Engineer: The target is the bacterial UPF0102 protein SAMN06265353_1200: MKGKRFEDIACAYLESKGYKILRRNFYCKGGEIDIIAIEGDTVVFIEVKGSTKMTFGDPAERIDKRKIERLLRCMEEFLAENPYENVRVDALIVRGKEVEHIKGIEL

The starting binder is an antibody Fv: VH: EVQLVESGGGLVQPGGSLRLSCAASGFFVLLNAIHWVRQSPGKGLEWVARIIQLLSETRYADSVKGRFTISADTSKNTAYLQMNSLRAEDTAIYYCSRFSGPDDRALGYWGQGTLVTVSS VL: DIQMTQSPILLSASVGDRVTITCRASQDISNYLAWYQQRTNGSPRLLIYSASSLASGVPSRFSGSRSGTDFTLTISSLQPEDIADYYCQQGYSLPFTFGAGTKVEIK

Predicted structure:
Amino acid sequence: MKGKRFEDIACAYLESKGYKILRRNFYCKGGEIDIIAIEGDTVVFIEVKGSTKMTFGDPAERIDKRKIERLLRCMEEFLAENPYENVRVDALIVRGKEVEHIKGIEL
Amino acid sequence: EVQLVESGGGLVQPGGSLRLSCAASGFFVLLNAIHWVRQSPGKGLEWVARIIQLLSETRYADSVKGRFTISADTSKNTAYLQMNSLRAEDTAIYYCSRFSGPDDRALGYWGQGTLVTVSS
Amino acid sequence: DIQMTQSPILLSASVGDRVTITCRASQDISNYLAWYQQRTNGSPRLLIYSASSLASGVPSRFSGSRSGTDFTLTISSLQPEDIADYYCQQGYSLPFTFGAGTKVEIK
């Protein structure tokens, strides 16, 4: 329930920045991708995090290697059916109604 | 800013080997396919190979299959073209390239090219 | 493999002329047709993608059109900086294939 509200805010933010939403809540064998969108020449896989925790891109928070691996495998499932060649991973951190957008996360 | 920089070209004898590099910046080779295209006076522009590193998928033109190997090193953000059993007809400028958009199948980003000359 | 037959091989015109380059595909390729410009000692530069869409930063005097398997690049008013070789490319299926090229020069 909390994640759906944050995702609604994230989608509104992305649309305001000219992104075209392709899919929400893509489920795969090992996880989920919150939002899949297009920005310009790139298909963007987006993870959304809520306001009560520092998440992706927080310097104090350790990157969880297992979460990254699950994300990559979920992306592989999507791309096997939808063979886009230009891809990026972003994070959106939602704090109330404010959004911090981290573009182009290195995996 | 998206950039692609090829290197490793040179003069080599028939039957020889050469490895080309495509250093990428502004995007990740893990997540973005790299294409090799070559250009020669005799055959013009010719698609050579593609790698999709995330999917461990490679494709080759028939003229190079079995002799050339495309690969990537994600830690260096670089793609490679290993060329073995080189022939005179492999003489060309070799470009690496990337699609311009998600669904257009057009090569929007090109490096400067690296010259390979195969000559006795 | 899909053959791309490009004409003319050489096009000589005056500044301000409307010039047209054509490319015929040996089979249906949908709208997966791109046009490139290549100046002396330069790399190919994408002009048109998806048969008729203008690439970023390309002057509006360039346009593309499709009629079945016949594709056309038009320069509405030829400029001195348009001296170059021009190539079509099908992106319908691998291997991608290119036209033989058209050299455009100012007489």
């Amino acid at each position: 329930m909390k994640g759906k509200r944050f995702e609604d805010i994230a989608c509104a933010y992305l649309e305001s920045k000219g992104y075209k939403i392709l899919r929400r809540n893509f489920y795969c064998k090992g996880g989920e991708i919150d939002i899949i969108a297009i920005e310009g020449d790139t298909v963007v896989f987006i993870e959304v995090k809520g306001s009560t925790k520092m998440t992706f891109g927080d310097p104090a928070e350790r990157i969880d290697k297992r979460k990254i691996e699950r994300l990559l495998r979920c992306m592989e499932e999507f791309l096997a059916e939808n063979p886009y060649e230009n891809v990026r991973v972003d994070a959106l951190i939602v704090r109330g109604k404010e959004v911090e957008h981290i573009k182009g996360i290195e995996l | 800013e998206v950039q692609l920089v090829e290197s490793g070209g040179g003069l080599v004898q028939p039957g020889g080997s050469l490895r080309l590099s495509c250093a990428a910046s502004g995007f990740f080779v893990l997540l973005n396919a790299i294409h090799w295209v070559r250009q020669s006076p005799g055959k013009g522009l010719e698609w050579v190979a593609r790698i999709i590193q995330l999917l461990s998928e490679t494709r080759y033109a028939d003229s190079v299959k079995g002799r050339f190997t495309i690969s990537a090193d994600t830690s260096k953000n670089t793609a490679y073209l290993q060329m073995n059993s080189l022939r005179a007809e492999d003489t060309a400028i070799y470009y690496c390239s990337r699609f311009s958009g998600p669904d257009d199948r057009a090569l929007g980003y090109w490096g400067q090219g690296t010259l390979v000359t195969v000559s006795s | 493999d899909i053959q791309m037959t490009q004409s003319p091989i050489l096009l000589s015109a005056s500044v301000g002329d409307r010039v047209t380059i054509t490319c015929r595909a040996s089979q249906d390729i949908s709208n997966y047709l791109a046009w490139y410009q290549q100046r002396t000692n330069g790399s190919p530069r994408l002009l048109i993608y998806s048969a008729s869409s203008l690439a970023s930063g390309v002057p509006s005097r360039f346009s593309g059109s499709r009629s079945g398997t016949d594709f056309t690049l038009t320069i509405s008013s030829l400029q001195p900086e348009d001296i170059a070789d021009y190539y079509c490319q099908q992106g319908y299926s691998l291997p991608f294939t290119f036209g033989a090229g058209t050299k455009v020069e100012i007489k």

How does it sit?

Analyst: All structures and binding effects here are computed predictions, not measurements. H: and L: mark the heavy and light chains, each numbered sequentially, and target residues have no prefix.

The heavy chain makes the contacts. In CDR-H1, H:Leu31 and H:Ala33 form backbone hydrogen bonds with Val87 and Glu85, respectively. H:His35 and H:Arg50 also engage Glu85, while H:Arg98 and H:Tyr109 of CDR-H3 hold Asp41. In CDR-H2, H:Leu54 and H:Leu55 lie against the helix bearing Met75, Glu76 and Leu79.

Engineer: The first trial combines H:Phe28 to Leu with H:Asp103 to Thr. The phenylalanine rests on Ile105 and Glu106, while the aspartate has no steady contact. True or false: the pair strengthens binding.

Analyst: False; predicted binding gets far weaker, and no reliable pose emerges. This trial cannot separate the two substitutions.

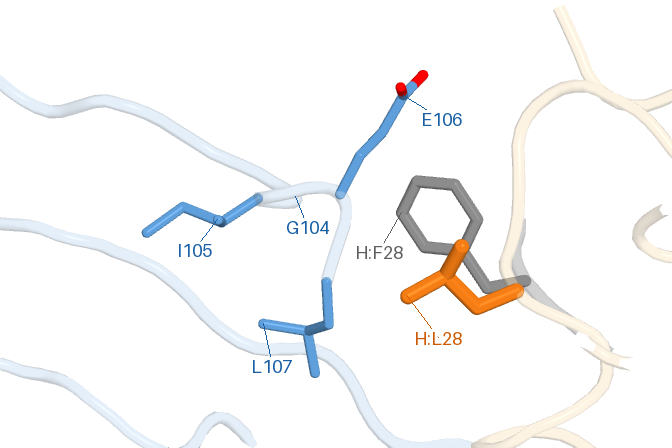
H:Phe28 to Leu near Ile105 and Glu106, with the old side chain gray, the new one orange and target residues blue. These views use one predicted model apiece and draw its polar contacts as dashes; the text counts only contacts that most of the models share.

Engineer: H:Asn32 touches Asn86 and hydrogen-bonds to the Val87 backbone. Would H:Asn32 to Tyr disrupt binding?

Analyst: Yes, predicted binding is severely disrupted, leaving the placement uncertain. A large ring probably cannot reproduce the short amide's bond to the target strand.

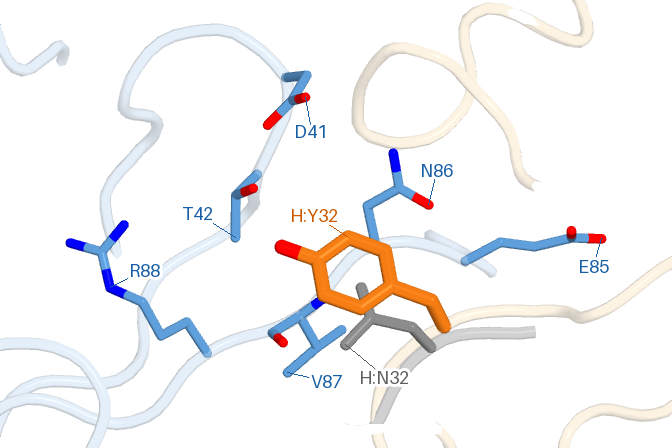
H:Asn32 to Tyr, overlaid on the parent pose near Asn86 and Val87.

Engineer: Claim: H:Asp103 to Thr alone, at that position without a steady contact, improves on the parent sequence. Agree or disagree?

Analyst: Disagree; it is predicted to bind far worse, with no dependable pose. The contacts don't explain why.

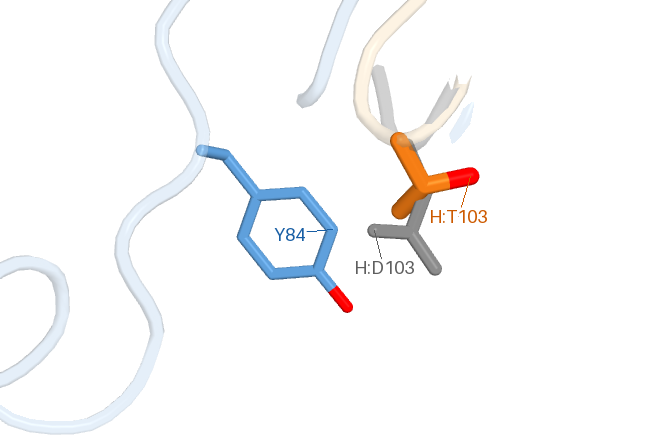
H:Asp103 to Thr beside Tyr84.

Engineer: H:Ala33 nestles against Glu85, bonding to its backbone, and H:Leu54 touches Met75 and Glu76. With H:Ala33 to Gln and H:Leu54 to Asn, would the binder hold more firmly?

Analyst: No, much less firmly in the prediction, and its position is unresolved. Crowding near Glu85 or lost hydrophobic contact with the helix could each be responsible.

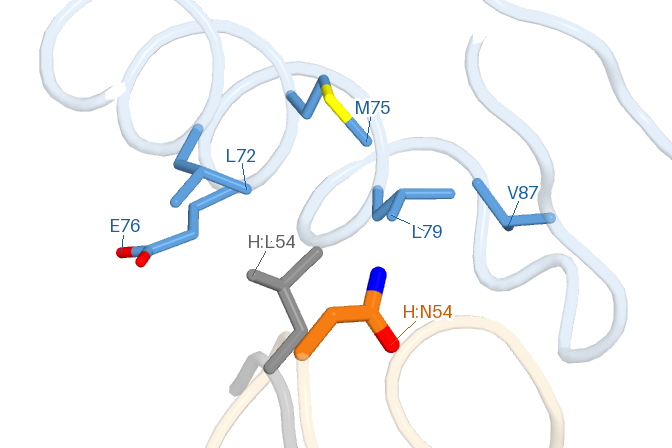
H:Leu54 to Asn, overlaid on the parent pose near Met75, Glu76 and Leu79.

Engineer: True or false: H:Phe28 to Tyr, changing the ring against Ile105 and Glu106, strengthens binding.

Analyst: False; computed binding gets far weaker, without a trustworthy pose. Tyrosine adds only a hydroxyl, so the site may lack room or a partner for that polar group.

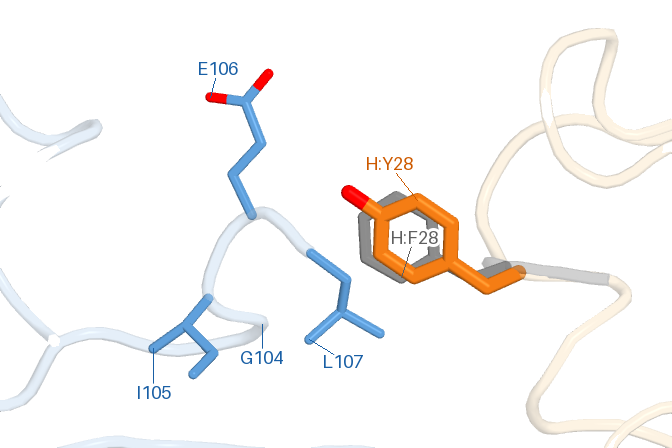
H:Phe28 to Tyr beside Ile105 and Glu106.

Engineer: Would H:Phe28 to Leu together with L:Ser52 to Thr disrupt binding? The ring meets Ile105 and Glu106, and the CDR-L2 serine has no consistent target contact.

Analyst: Yes, modelled binding falls sharply, and the binder cannot be placed with confidence. Losing the ring is a plausible cause, though the light-chain substitution is not tested alone.

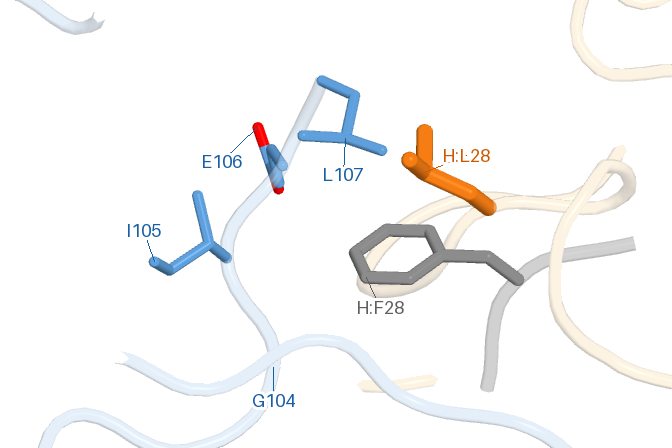
H:Phe28 to Leu beside the target stretch from Gly104 to Leu107.

Engineer: H:Pro102 in CDR-H3 sits against Ile38, Asp41 and Tyr84. Claim: H:Pro102 to Lys makes a better binder. Agree or disagree?

Analyst: Disagree; expected binding is far worse, with no clear pose. Lysine could in principle pair with Asp41, but proline's compact ring probably both fits this patch and shapes the loop.

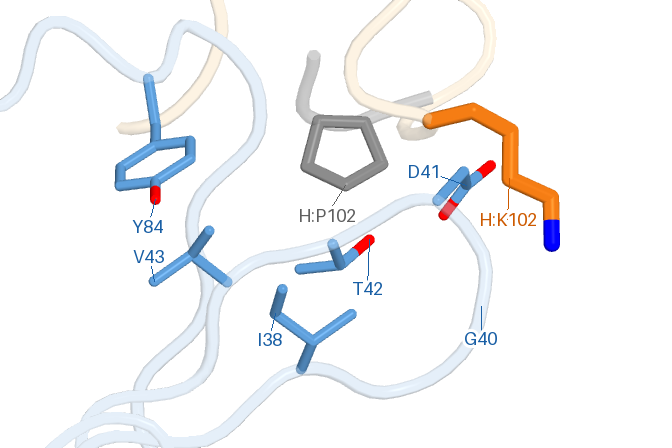
H:Pro102 to Lys, overlaid on the parent pose near Ile38, Asp41 and Tyr84.

Engineer: H:Gly101 only grazes Asp41 and Asn86. Would H:Gly101 to Leu give a firmer hold?

Analyst: No, the predicted hold is much weaker and the arrangement uncertain. Glycine may allow a loop shape or close approach that leucine prevents.

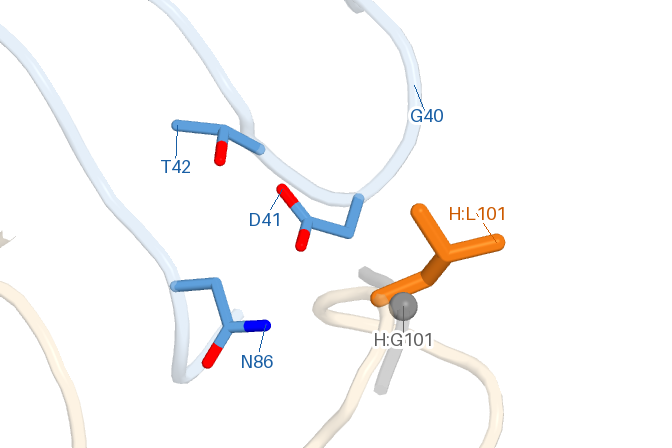
H:Gly101 to Leu, overlaid on the parent pose near Asp41 and Asn86.

Engineer: H:Arg98 forms a salt bridge with Asp41 and leans on Asn86. True or false: H:Arg98 to Asn strengthens binding.

Analyst: False; predicted binding drops steeply, and no convincing pose appears. Asparagine is neutral and shorter, so the lost charge pairing is a likely cause.

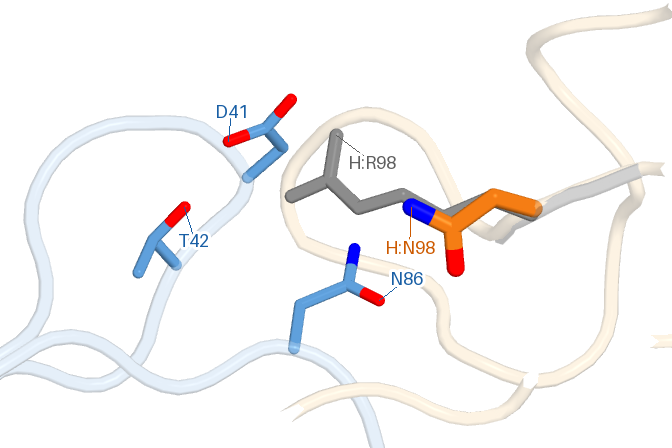
H:Arg98 to Asn, overlaid on the parent pose near Asp41, Thr42 and Asn86.

Engineer: Would H:Phe28 to Gly, at the contact with Ile105 and Glu106, disrupt binding?

Analyst: Yes, computed binding is badly disrupted, with no reliable placement. Glycine offers no side chain to cover that surface and may also loosen CDR-H1.

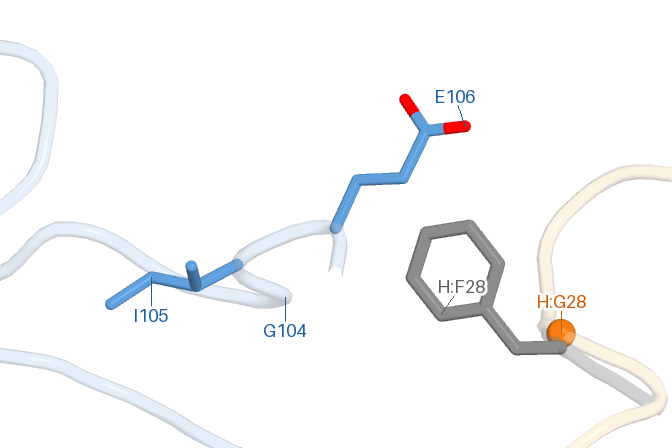
H:Phe28 to Gly beside Gly104, Ile105 and Glu106.

Engineer: H:Ile52 in CDR-H2 just brushes Glu85, and H:Asp103 has no steady partner. Claim: H:Ile52 to Phe with H:Asp103 to Thr beats the parent sequence. Agree or disagree?

Analyst: Agree, it is predicted to bind better, and it becomes the parent sequence. H:Phe52 lies against Leu79 and Glu85, and H:Thr103 meets Tyr84. H:Phe28 also gains Gly104, while H:Leu54 loses Met75.

The larger ring may fill space between the helix and the Glu85 loop. The threonine fares poorly alone, so the ring evidently helps in its presence, but we cannot tell how the ring would do without it.

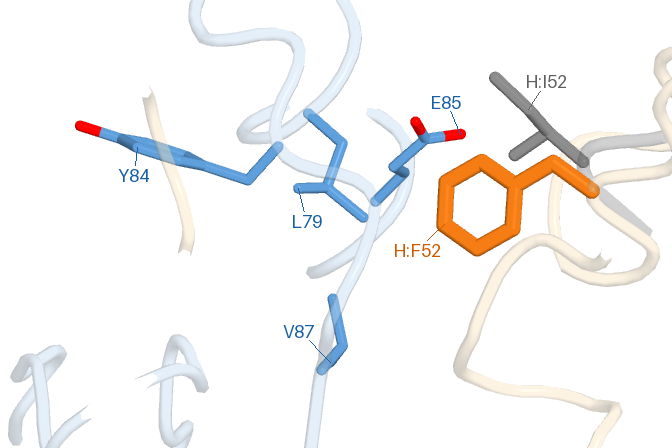
H:Ile52 to Phe near Leu79, Tyr84 and Glu85.

Engineer: H:Leu31 touches Val87 and Arg88, H:Ala33 touches Glu85, and both make backbone hydrogen bonds. With H:Leu31 to Gly and H:Ala33 to Gly, would the new parent sequence hold more firmly?

Analyst: No, far less firmly, as modelled. Both backbone bonds survive, but the packing at both positions disappears. H:Phe28 loses Ile105, H:Asn32 its bond to Val87, and H:Arg98 its contact with Asn86, although H:Pro102 gains Val43. Backbone pairing seems to need side-chain support, though neither substitution can be singled out.

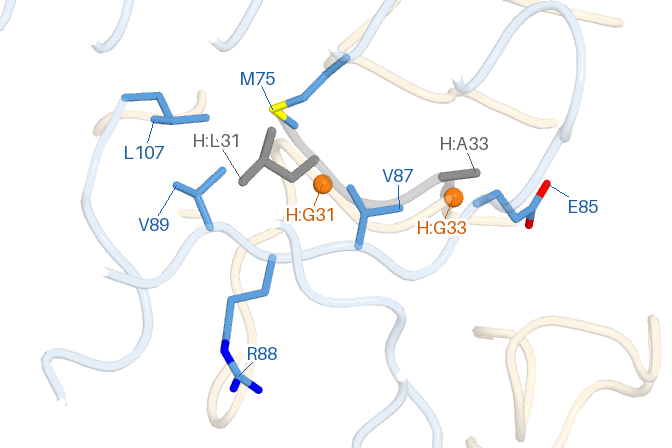
H:Leu31 to Gly and H:Ala33 to Gly near Glu85, Val87 and Arg88.

Engineer: H:Phe28 now covers Gly104, Ile105 and Glu106. True or false: H:Phe28 to Leu on its own strengthens binding.

Analyst: False; predicted binding is far weaker and the pose unresolved. Hydrophobicity alone appears insufficient, suggesting that the ring's broad, flat shape matters.

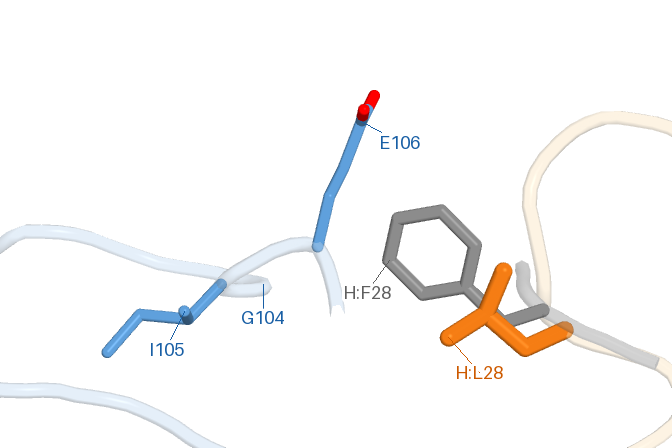
H:Phe28 to Leu beside Gly104, Ile105 and Glu106.

Engineer: Would H:Phe28 to Glu, facing those same residues, disrupt binding?

Analyst: Yes, severely, by the prediction. The binder adopts a different pose, where H:Glu28 forms a salt bridge with Arg73. A carboxylate probably suits neither nonpolar Ile105 nor acidic Glu106, and a new salt bridge need not mean a better interface.

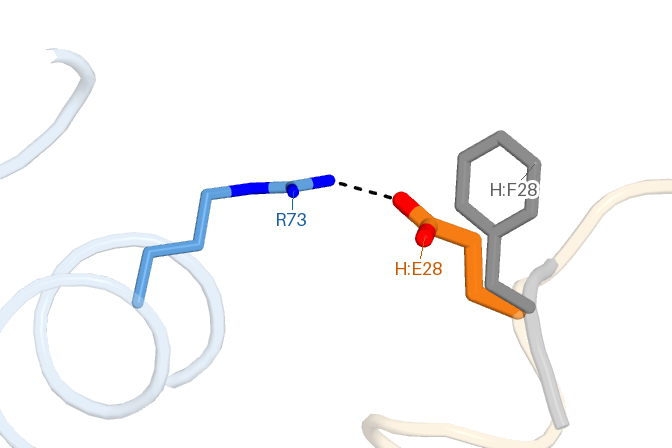
H:Phe28 to Glu with Arg73, the parent binder overlaid on the variant's pose.

Engineer: H:His35 hydrogen-bonds to Glu85. Claim: the H:His35 to Lys variant binds better than the parent sequence. Agree or disagree?

Analyst: Disagree; predicted binding is about equal, so histidine stays. H:Lys35 makes a salt bridge with Glu85, apparently exchanging one useful polar contact for another. The cost of taking a charge out of water may offset the added attraction.

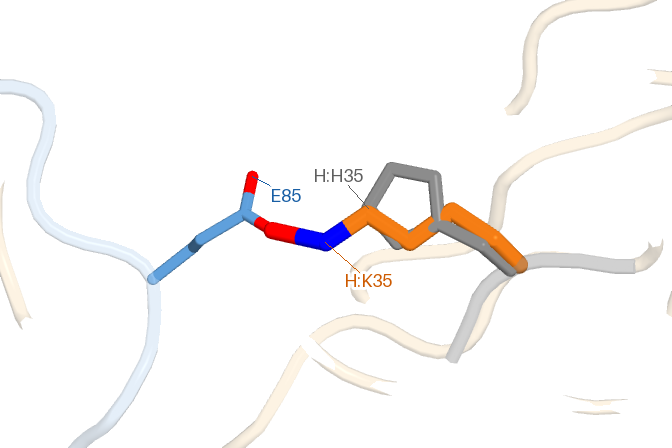
H:His35 to Lys beside Glu85.

Engineer: H:Ser100 in CDR-H3 only skims Asp41 and Asn86. Would the binder grip more firmly with H:Ser100 to Arg?

Analyst: No, the computed grip is much weaker. Arginine makes the same marginal contacts and gains no salt bridge with Asp41. Those contacts leave the large drop unexplained.

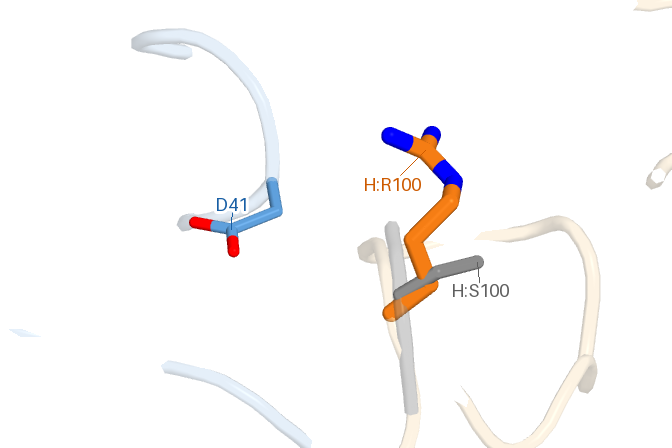
H:Ser100 to Arg beside Asp41.

Engineer: H:Leu30 in CDR-H1 makes glancing contact with Leu107. True or false: H:Leu30 to Phe strengthens binding.

Analyst: True, predicted binding improves, and the substitution joins the parent sequence. H:Phe30 rests on Leu72, while H:Leu54 regains Met75 and adds Val87. The ring probably reaches hydrophobic helix surface that leucine misses, and may help seat CDR-H2.

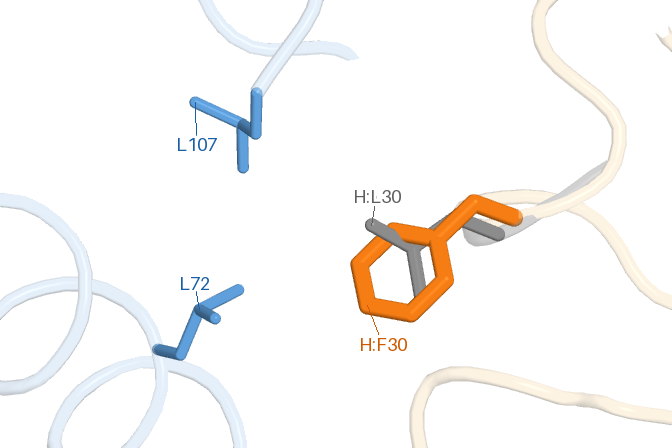
H:Leu30 to Phe near Leu72 and Leu107.

Engineer: H:Ala33 still sits against Glu85 and bonds to its backbone. Would H:Ala33 to Phe disrupt binding?

Analyst: Yes, modelled binding is greatly weakened. H:Phe33 touches Glu85, but the backbone bond is gone, as are the contacts of H:His35, H:Arg50 and H:Phe52 with that glutamate. H:Pro102 gains a backbone bond to Glu85 and H:Leu54 touches Glu76, without compensating. The bulky ring likely pushes the glutamate away from its partners.

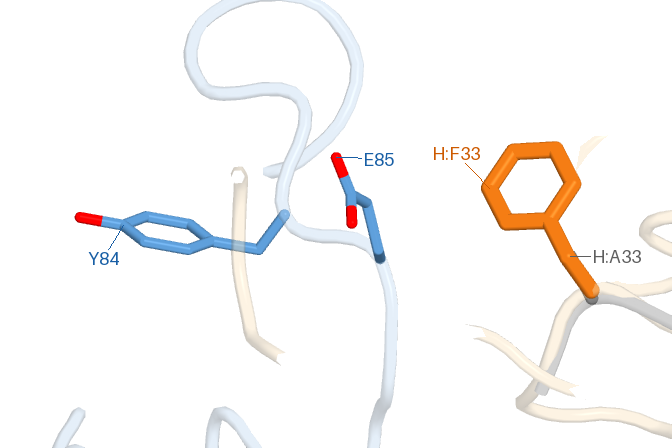
H:Ala33 to Phe beside Tyr84 and Glu85.

Engineer: Which design is best overall?

Analyst: The one carrying H:Leu30 to Phe, H:Ile52 to Phe and H:Asp103 to Thr. It is predicted to bind far better than the start, with a confidently modelled interface.

Its sequence is: VH: EVQLVESGGGLVQPGGSLRLSCAASGFFVFLNAIHWVRQSPGKGLEWVARIFQLLSETRYADSVKGRFTISADTSKNTAYLQMNSLRAEDTAIYYCSRFSGPTDRALGYWGQGTLVTVSS VL: DIQMTQSPILLSASVGDRVTITCRASQDISNYLAWYQQRTNGSPRLLIYSASSLASGVPSRFSGSRSGTDFTLTISSLQPEDIADYYCQQGYSLPFTFGAGTKVEIK

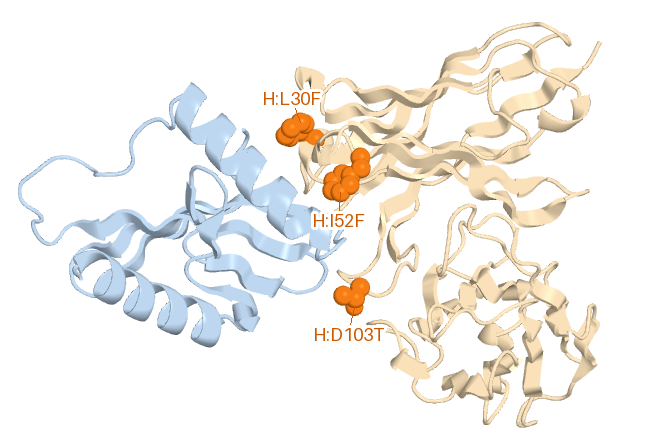
The whole final complex, with the target pale blue, the binder pale orange and side chains that differ from the start as orange spheres.

Engineer: What does this target want from a binder?

Analyst: The predictions favor CDR-H1 pairing with the backbone of Glu85 and Val87, supported by hydrophobic H:Leu31, the short amide of H:Asn32 and small H:Ala33. They favor positive or hydrogen-bonding partners for the target's acids: H:Arg50 and histidine or lysine at H:35 for Glu85, and H:Arg98 with H:Tyr109 for Asp41.

Around that core, they favor phenylalanine at H:28 against Gly104 through Glu106, and at H:30 against Leu72, with H:Leu54 and H:Leu55 covering the helix. H:Phe52 beside Glu85 and H:Thr103 on Tyr84 are supported as a pair. CDR-H3 does best keeping compact H:Ser100, H:Gly101 and H:Pro102.

They argue against replacing H:Phe28, even with tyrosine or leucine, adding bulk at H:32 or H:33, stripping H:31 and H:33 to glycine together, trading H:Arg98 for a short neutral residue, or introducing H:Thr103 alone. A nearby acid is not enough reason to put a long positive side chain at H:100 or H:102.